# Tuning a nanobody against a bacterial PIN domain

The target was a bacterial PIN domain-containing protein, and the binder a 115-residue nanobody. All structures and binding outcomes here were predicted by a model, and none was measured in an experiment.

Target sequence: MTGLDTNVLLRYLTQDDPAQFRRAAALIDEVVARGERCAIGVVVCCELVWVLRDKYGADRATVAGVLEAILRTTHFVVEDKDLVRRALEDYRRGPGDFADYLMGWRNRRAGCESTATFDRALKGSDLFVLL

Starting nanobody: QVQLVESGGALVQPGGSLRLSCAASGFVSSKSLRRWYRQAPGKEREWVAGMLGIFGVKSYEDSVKGRFTISRDDARNTVYLQMNSLKPEDTAVYYCNVYSGRNYWGQGTQVTVSS

The two are predicted to dock like this:
């Protein structure tokens, strides 16, 4: 099983660098040809969201669609997939950032009663308590 | 140099349909982030629809879901916006946008929905 970093995943998805796309696609094809899968970490999910939002200027709906497509890709193994999916649902329904919702869910699974935040965008989520 | 040319804007009656096109020239992947925005008189430009990547992820602003469809022709490096069930509030200049290291914008095409 081979892990993908954010840039490899980004080039594969967008193809905005043809040379890097070809190399990323060749790697993924080799992994799948061996009967293996690619690992996508939670850090990579969060970085991908940030790059698409901050550098590409993608709207939240587009970013949510990309995360959904990654979750539905059978040759990708997403770290904490159940929590990533819950965070994605929160991201679609509320104004908070994806990484914050994911952090809140990971803290809840770790036994936290709530996560303290200054971010008023999170006030509608029971994962958080505003300070 | 990336250049975007929109076409297809017209005057139509409420309930009518239009198809907008955006042809890209220059070196830009057809899989790059492609978007439609619109700007009504006296209002801020707003995002309408987007399409991104190898999976062809499509996304829409809530007020156009079910009525508008974004699509692409990779061979012609062209993005489309099929607009059905048009309403007077859809009246705007529609802009095509591509992100490829920076944002590129078309000149806009006027859509007017009126009796």
């Amino acid at each position: 099983m081979t892990g993908l970093d954010t840039n490899v995943l980004l080039r594969y998805l967008t193809q905005d660098d043809p040379a890097q796309f070809r190399r990323a696609a060749a790697l993924i094809d080799e992994v799948v040809a061996r009967g293996e899968r690619c690992a996508i970490g939670v850090v990579v999910c969060c970085e991908l969201v940030w790059v698409l939002r901050d550098k590409y200027g993608a709207d939240r709906a587009t970013v949510a669609g990309v995360l959904e497509a990654i979750l539905r890709t059978t040759h990708f193994v997403v770290e904490d997939k159940d929590l990533v999916r819950r965070a994605l649902e929160d991201y679609r329904r509320g104004p908070g950032d994806f990484a914050d919702y994911l952090m809140g869910w990971r803290n809840r699974r770790a036994g936290c009663e709530s996560t303290a935040t200054f971010d008023r965008a999170l006030k509608g989520s029971d994962l958080f308590v505003l300070l | 140099q990336v250049q975007l040319v929109e076409s297809g804007g017209a005057l139509v009656q409420p309930g009518g349909s239009l198809r907008l096109s955006c042809a890209a020239s220059g070196f830009v992947s057809s899989k790059s982030l492609r978007r439609w925005y619109r700007q009504a008189p006296g209002k801020e430009r707003e995002w309408v629809a987007g399409m991104l990547g190898i999976f062809g992820v499509k996304s829409y602003e809530d007020s156009v879901k079910g009525r508008f469809t974004i699509s692409r022709d990779d061979a012609r490096n062209t993005v489309y916006l099929q607009m059905n069930s048009l309403k007077p509030e859809d009246t705007a200049v529609y802009y095509c946008n591509v992100y490829s290291g920076r944002n590129y914008w078309g000149q806009g095409t006027q859509v007017t929905v009126s009796s």

Residues are numbered sequentially along each chain, not by an antibody scheme.

The starting design sat across several target helices and their adjoining loops. In CDR2, its Leu52, Ile54, Phe55 and Val57 covered a largely hydrophobic patch including the target's Leu13, Leu52, Val66 and Ala69. In CDR1, its Ser29 and Lys31 met the target's Gln15, while its Leu33 and Arg35 joined Tyr99 of CDR3 around the target's Tyr56. Framework Trp47 lay against the target's Asp59 and Ala61.

Each mutant was made from, and compared with, the best design so far, called the parent.

## 1. Isoleucine 54 to tryptophan

Changing isoleucine 54 to tryptophan in CDR2 was predicted to be strongly deleterious. The isoleucine had rested against the target's Tyr12, Leu13 and Phe21, and shared a backbone hydrogen bond with Leu13. The mutant could not be placed reliably, perhaps because the bulky indole lacked room among its present neighbours.

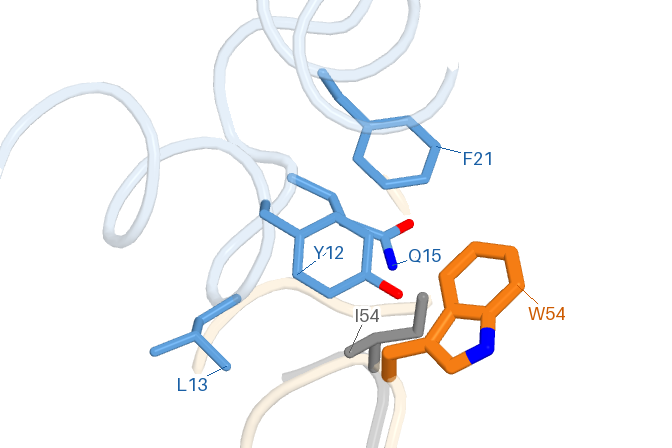
Isoleucine 54 to tryptophan beside the target's Tyr12, Leu13, Gln15 and Phe21, with the old side chain gray, the new one orange and target residues blue. Throughout, dashed lines are the polar contacts of just the one model drawn; the description keeps to bonds found in a majority of the models.

## 2. Lysine 31 to arginine, leucine 33 to asparagine, serine 59 to proline

This mutant combined lysine 31 to arginine and leucine 33 to asparagine in CDR1 with serine 59 to proline in CDR2, and it ranked far worse. Lys31 had touched the target's Gln15, Leu33 its Tyr56 and Ala58, and Ser59 its Ala61 and Thr62. No convincing complex emerged. Asparagine gives up hydrophobic surface and proline constrains the backbone, but no single substitution could be blamed.

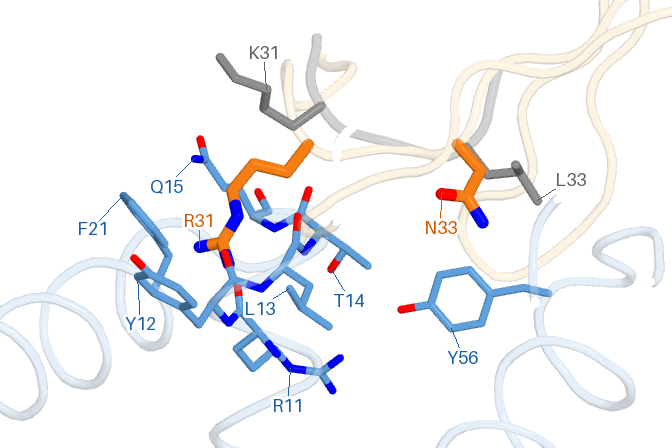
Leucine 33 to asparagine and lysine 31 to arginine, overlaid on the parent's pose near target residues including Gln15 and Tyr56.

## 3. Serine 59 to methionine

With serine 59 changed to methionine, predicted binding was much weaker. The serine had fitted against the target's helical Ala61 and Thr62 and hydrogen-bonded to the threonine. The mutant's position was uncertain; a long, nonpolar side chain probably suited this close polar contact poorly.

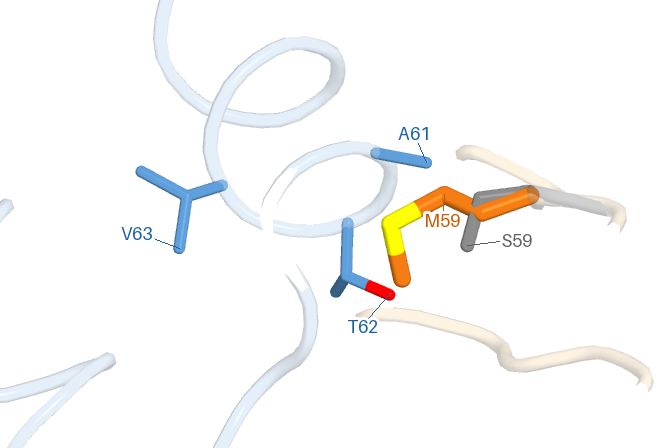
Serine 59 to methionine, overlaid on the parent's pose by the target's Ala61, Thr62 and Val63.

## 4. Serine 59 to asparagine

Serine 59 to asparagine ranked worse, though less severely than methionine. Asparagine can form hydrogen bonds, yet the model found no dependable arrangement to replace serine's contacts with the target's Ala61 and Thr62. Together, these two mutants suggested that small size mattered here as well as polarity.

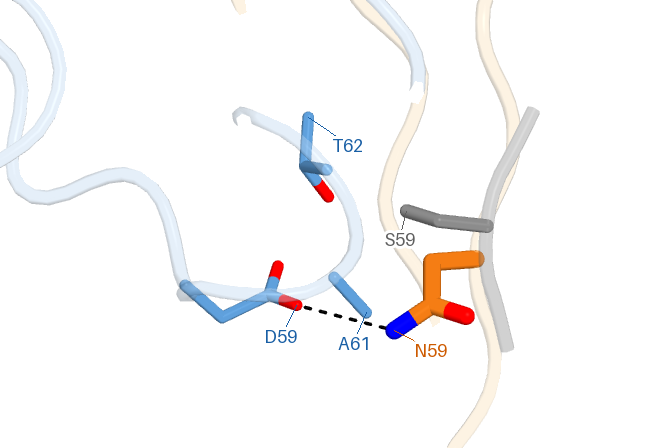
Serine 59 to asparagine near the target's Asp59, Ala61 and Thr62.

## 5. Phenylalanine 55 to leucine

The predicted effect of phenylalanine 55 to leucine, in CDR2, was strongly negative. The ring had spanned the target's Leu13 and Ala69, and without it the nanobody was not placed with confidence. Leucine is hydrophobic too, but may have been too small to cover that gap.

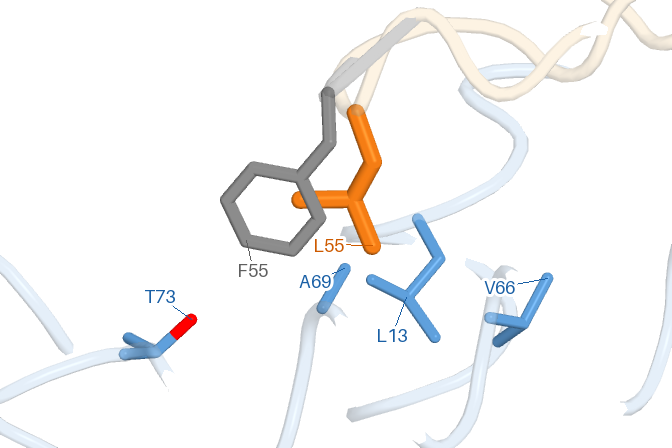
Phenylalanine 55 to leucine among the target's Leu13, Val66, Ala69 and Thr73.

## 6. Phenylalanine 27 to arginine, serine 29 to proline, tyrosine 99 to histidine

Phenylalanine 27 to arginine and serine 29 to proline in CDR1, with tyrosine 99 to histidine in CDR3, made the nanobody far less likely to bind, by the model. Phe27 had made no consistent contact, but Ser29 had hydrogen-bonded to the target's Gln15 backbone. Tyr99 had bonded to the target's Lys55 backbone and lain against Lys55 and Tyr56. The mutant gave no trustworthy structure, and the three effects could not be separated.

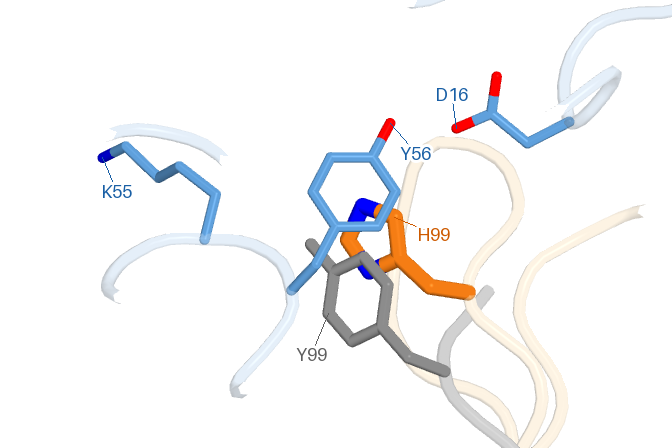
Tyrosine 99 to histidine, with the target's Asp16, Lys55 and Tyr56.

## 7. Leucine 52 to phenylalanine

Leucine 52 to phenylalanine, in CDR2, ranked far better, and this mutant became the parent. The leucine had touched the target's Leu52, Thr62 and Val66; the ring kept these and also reached Thr14 and Tyr56. The nanobody's Ser29 gained a hydrogen bond to the target's Thr14 backbone, and its Lys31 also met Thr14. The larger side chain apparently filled spare room between the helices.

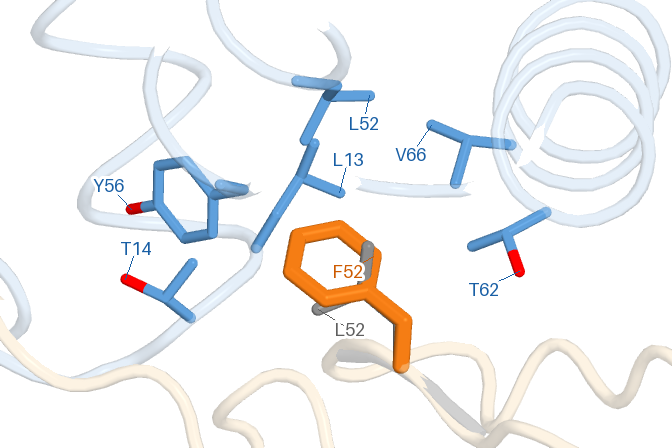
Leucine 52 to phenylalanine among the target's Leu13, Thr14, Leu52, Tyr56, Thr62 and Val66.

## 8. Serine 32 to asparagine

Serine 32 to asparagine, in CDR1, was predicted to be strongly deleterious. Both side chains only grazed the target's Thr14 and Asp16, so local contacts did not explain the result. Elsewhere, the nanobody's Leu33 lost its contact with the target's Tyr56, and Arg35 its bond to that residue's backbone, suggesting that CDR1 had shifted in this parent.

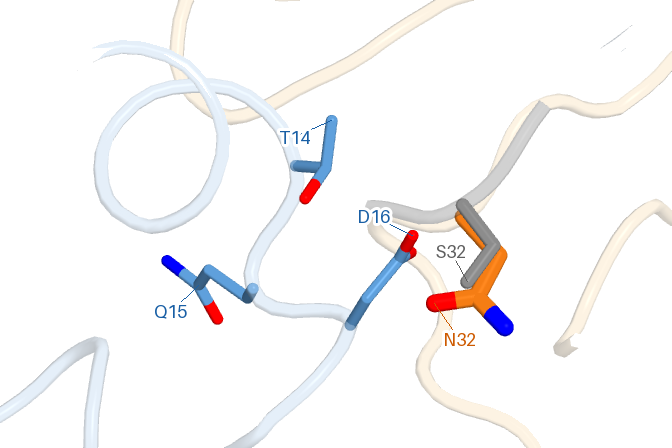
Serine 32 to asparagine near the target's Thr14, Gln15 and Asp16.

## 9. Isoleucine 54 to tryptophan with Phe52

Tried again in the Phe52 parent, isoleucine 54 to tryptophan left predicted binding much weaker. The backbone hydrogen bond to the target's Leu13 survived, but isoleucine's side-chain contacts with Tyr12 and Leu13 went unreplaced. In this version of the loop, the indole seemed to find nowhere to settle.

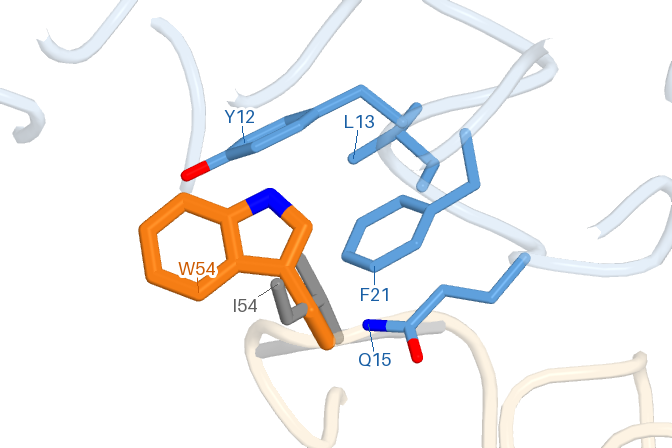
Isoleucine 54 to tryptophan by the target's Tyr12, Leu13, Gln15 and Phe21.

## 10. Phenylalanine 55 to glycine

The phenylalanine 55 to glycine mutant ranked far worse. It removed the ring that lay on the target's Leu13 and Ala69, and no reliable binding mode remained. Presumably that hydrophobic surface was left uncovered, with nothing else in the loop to take over.

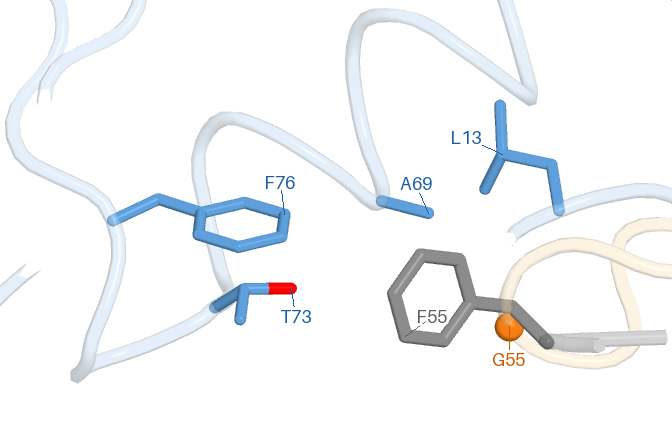
Phenylalanine 55 to glycine, overlaid on the parent's pose near the target's Leu13, Ala69, Thr73 and Phe76.

## 11. Tyrosine 99 to isoleucine

Tyrosine 99 to isoleucine had a negative predicted effect. Isoleucine still touched the target's Tyr56, but lost both the packing against Lys55 and the hydrogen bond to its backbone. The nanobody's Leu33, Arg35 and Phe52 also lost their contacts with Tyr56, so Tyr99 may have been steadying this whole cluster.

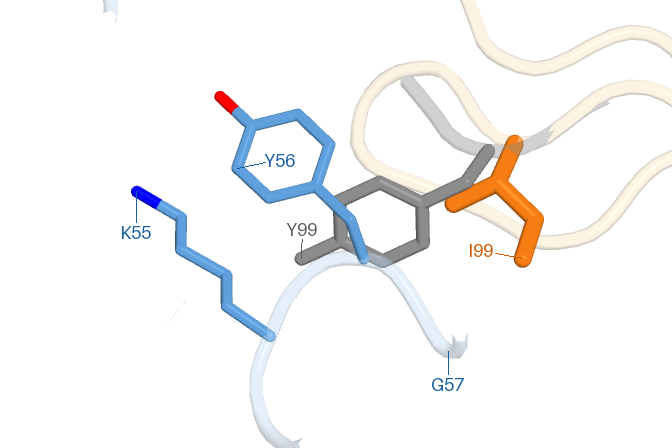
Tyrosine 99 to isoleucine beside the target's Lys55, Tyr56 and Gly57.

## 12. Tyrosine 99 to leucine

Tyrosine 99 to leucine made binding much less likely, by the model. Leucine likewise kept only the target's Tyr56, and the same neighbouring contacts disappeared; a bond gained between the nanobody's Ser29 and the target's Gln15 backbone did not compensate. Both aliphatic replacements lacked tyrosine's reach and hydroxyl, though the contacts did not reveal why leucine fared worse.

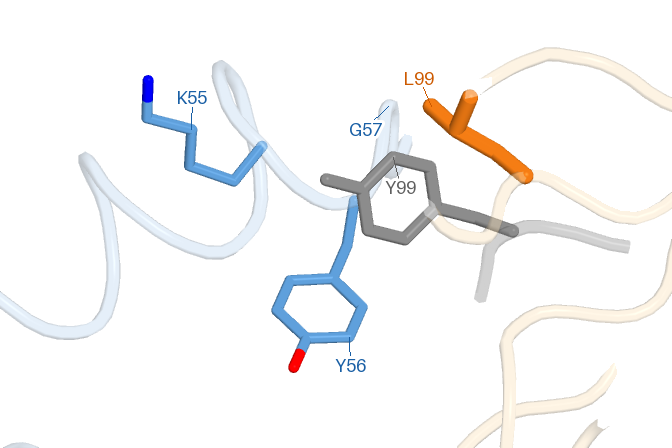
Tyrosine 99 to leucine beside the target's Lys55, Tyr56 and Gly57.

## 13. Phenylalanine 55 to aspartate

Predicted binding was far weaker after changing phenylalanine 55 to aspartate. The model could not settle on a complex. Losing the ring and bringing a charge to the target's nonpolar Leu13 and Ala69 were both plausible costs.

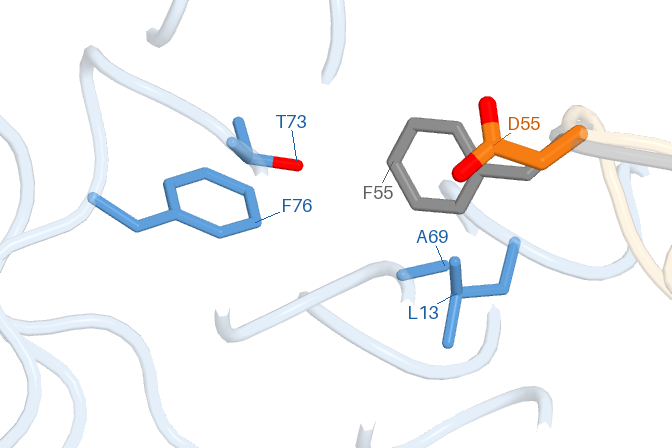
Phenylalanine 55 to aspartate near the target's Leu13, Ala69, Thr73 and Phe76.

## 14. Serine 29 to arginine

Serine 29 to arginine, in CDR1, ranked much worse. Serine had hydrogen-bonded to the target's Thr14 backbone and touched Asp16, whereas arginine lay against Pro18 instead. The nanobody's Ile54 picked up the target's Phe21, but Leu33 and Arg35 lost hold of the target's Tyr56. A short side chain seemed better suited to meeting the backbone here.

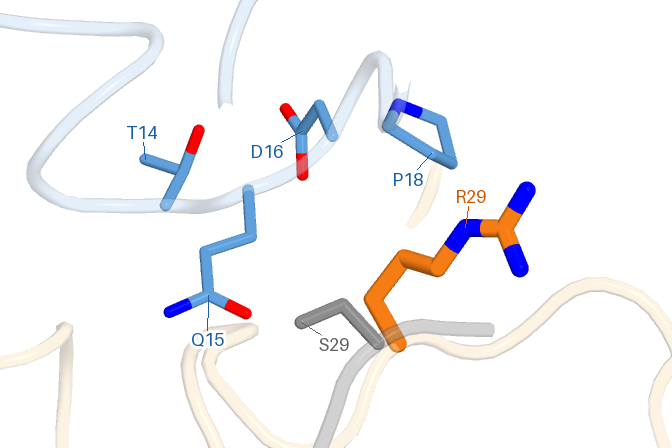
Serine 29 to arginine by the target's Thr14, Gln15, Asp16 and Pro18.

## 15. Arginine 35 to lysine

Arginine 35 to lysine, in CDR1, was predicted to be beneficial and was carried forward with Phe52. Lysine kept the positive charge and the hydrogen bonds to the backbone of the target's Tyr56 and Gly57. The nanobody's Trp47 gained contact with the target's Ala61, and its Phe52 with Leu13. The slimmer side chain may have let the surfaces sit closer.

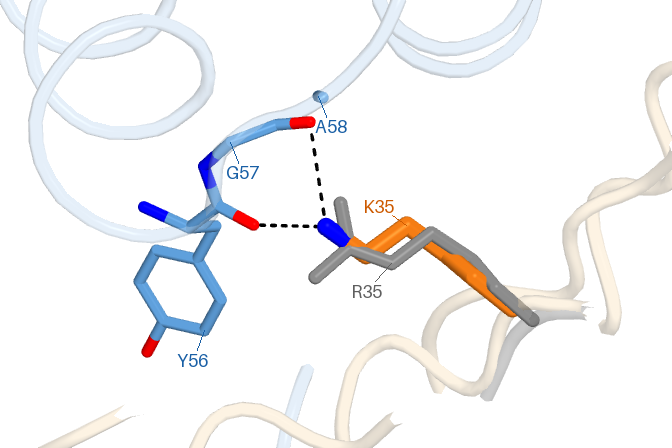
Arginine 35 to lysine near the target's Tyr56, Gly57 and Ala58.

## 16. Serine 32 to asparagine, isoleucine 54 to tryptophan, phenylalanine 55 to glycine

Serine 32 to asparagine, isoleucine 54 to tryptophan and phenylalanine 55 to glycine together ranked better, giving a new parent. Each had been strongly deleterious alone in predictions on earlier parents.

Trp54 gave up isoleucine's contacts with the target's Tyr12 and Gln15 and its backbone bond to Leu13, and instead lay against Leu13, Ala69, Ile70 and Phe76. Gly55 left Leu13 and only brushed Ala69. Plausibly, glycine made room for the indole, which took over the surface once covered by Phe55.

Where Ser32 had hardly touched the target, Asn32 formed a backbone-to-backbone hydrogen bond with Thr14 and contacted Tyr56. The nanobody's Phe27 reached the target's Asp16, and Ser29 traded Asp16 for Gln15, while Lys31 lost Thr14 and Lys35 its bond to Gly57. The gain could be credited only to the combination.

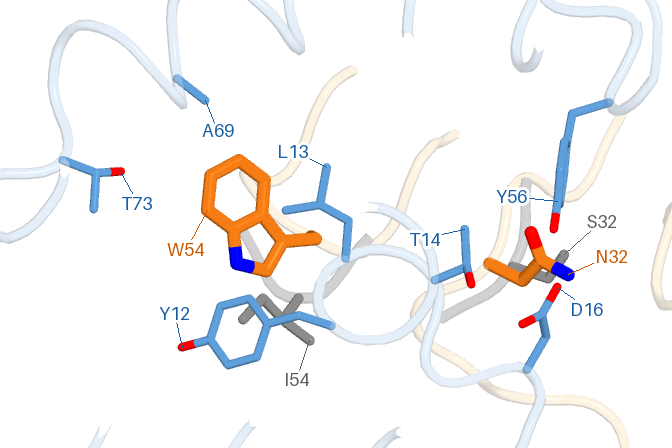
Isoleucine 54 to tryptophan and serine 32 to asparagine, with target residues including Leu13, Thr14, Tyr56 and Ala69.

## 17. Phenylalanine 52 to threonine, tryptophan 54 to tyrosine, tyrosine 99 to phenylalanine

Phenylalanine 52 to threonine, tryptophan 54 to tyrosine and tyrosine 99 to phenylalanine had a strongly negative predicted effect. Phe52 had touched the target's Leu13, Thr14, Leu52 and Val66, Trp54 the patch from Leu13 to Phe76, and Tyr99 the target's Lys55 and Tyr56. No credible complex was obtained. Shrinking both CDR2 anchors was a likely cause, although no substitution was isolated.

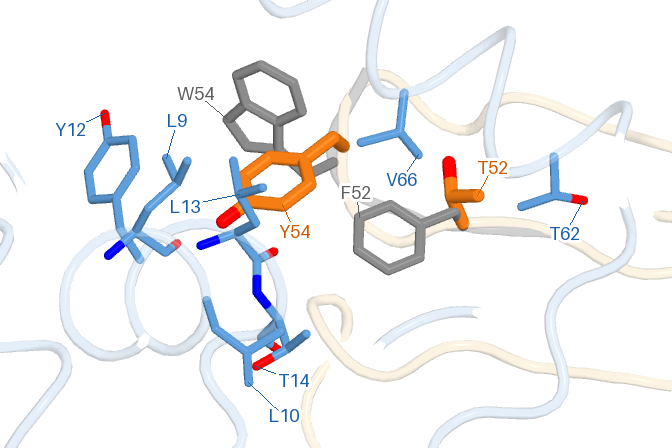
Tryptophan 54 to tyrosine and phenylalanine 52 to threonine, overlaid on the parent's pose near target residues including Leu13, Thr14, Thr62 and Val66.

## What this target wants from a binder

The best design was mutant 16, which differed from the start by Asn32, Lys35, Phe52, Trp54 and Gly55. It ranked far better than the starting design, and its interface was predicted with confidence.

Final nanobody: QVQLVESGGALVQPGGSLRLSCAASGFVSSKNLRKWYRQAPGKEREWVAGMFGWGGVKSYEDSVKGRFTISRDDARNTVYLQMNSLKPEDTAVYYCNVYSGRNYWGQGTQVTVSS

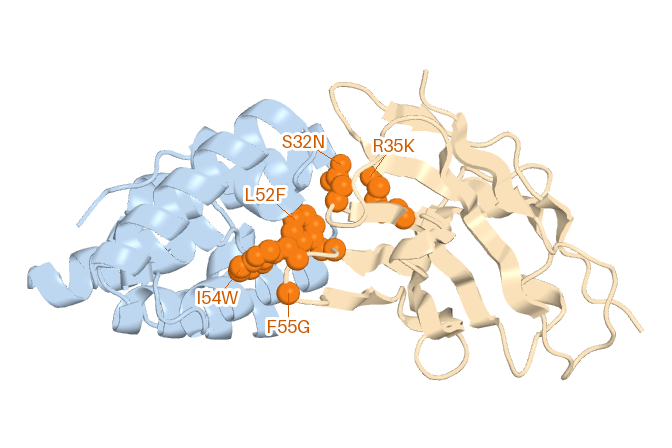
The final complex, with the target pale blue, the nanobody pale orange and side chains that differ from the start as orange spheres.

The predictions favored aromatic cover for the target's hydrophobic patch. That meant phenylalanine at nanobody position 52, against the target's Leu13, Leu52 and Val66, and another large ring across Leu13 and Ala69. The second could come from Phe55 beside Ile54, or from Trp54 beside Gly55, a pairing tested only with Asn32 and Lys35.

Around the target's Lys55 and Tyr56, they favored tyrosine at nanobody position 99 and lysine at 35, with Leu33 retained alongside. Small, polar serines suited position 29, against the backbone of the target's Thr14 and Gln15, and position 59, beside its Ala61.

The predictions argued against longer side chains at those serines, aliphatic residues at 99, and substitutions that loosened the hold on the target's Tyr56. They also disfavored removing the ring at 55 without a replacement, or adding tryptophan at 54 while Phe55 remained, so these neighbouring positions are best designed together.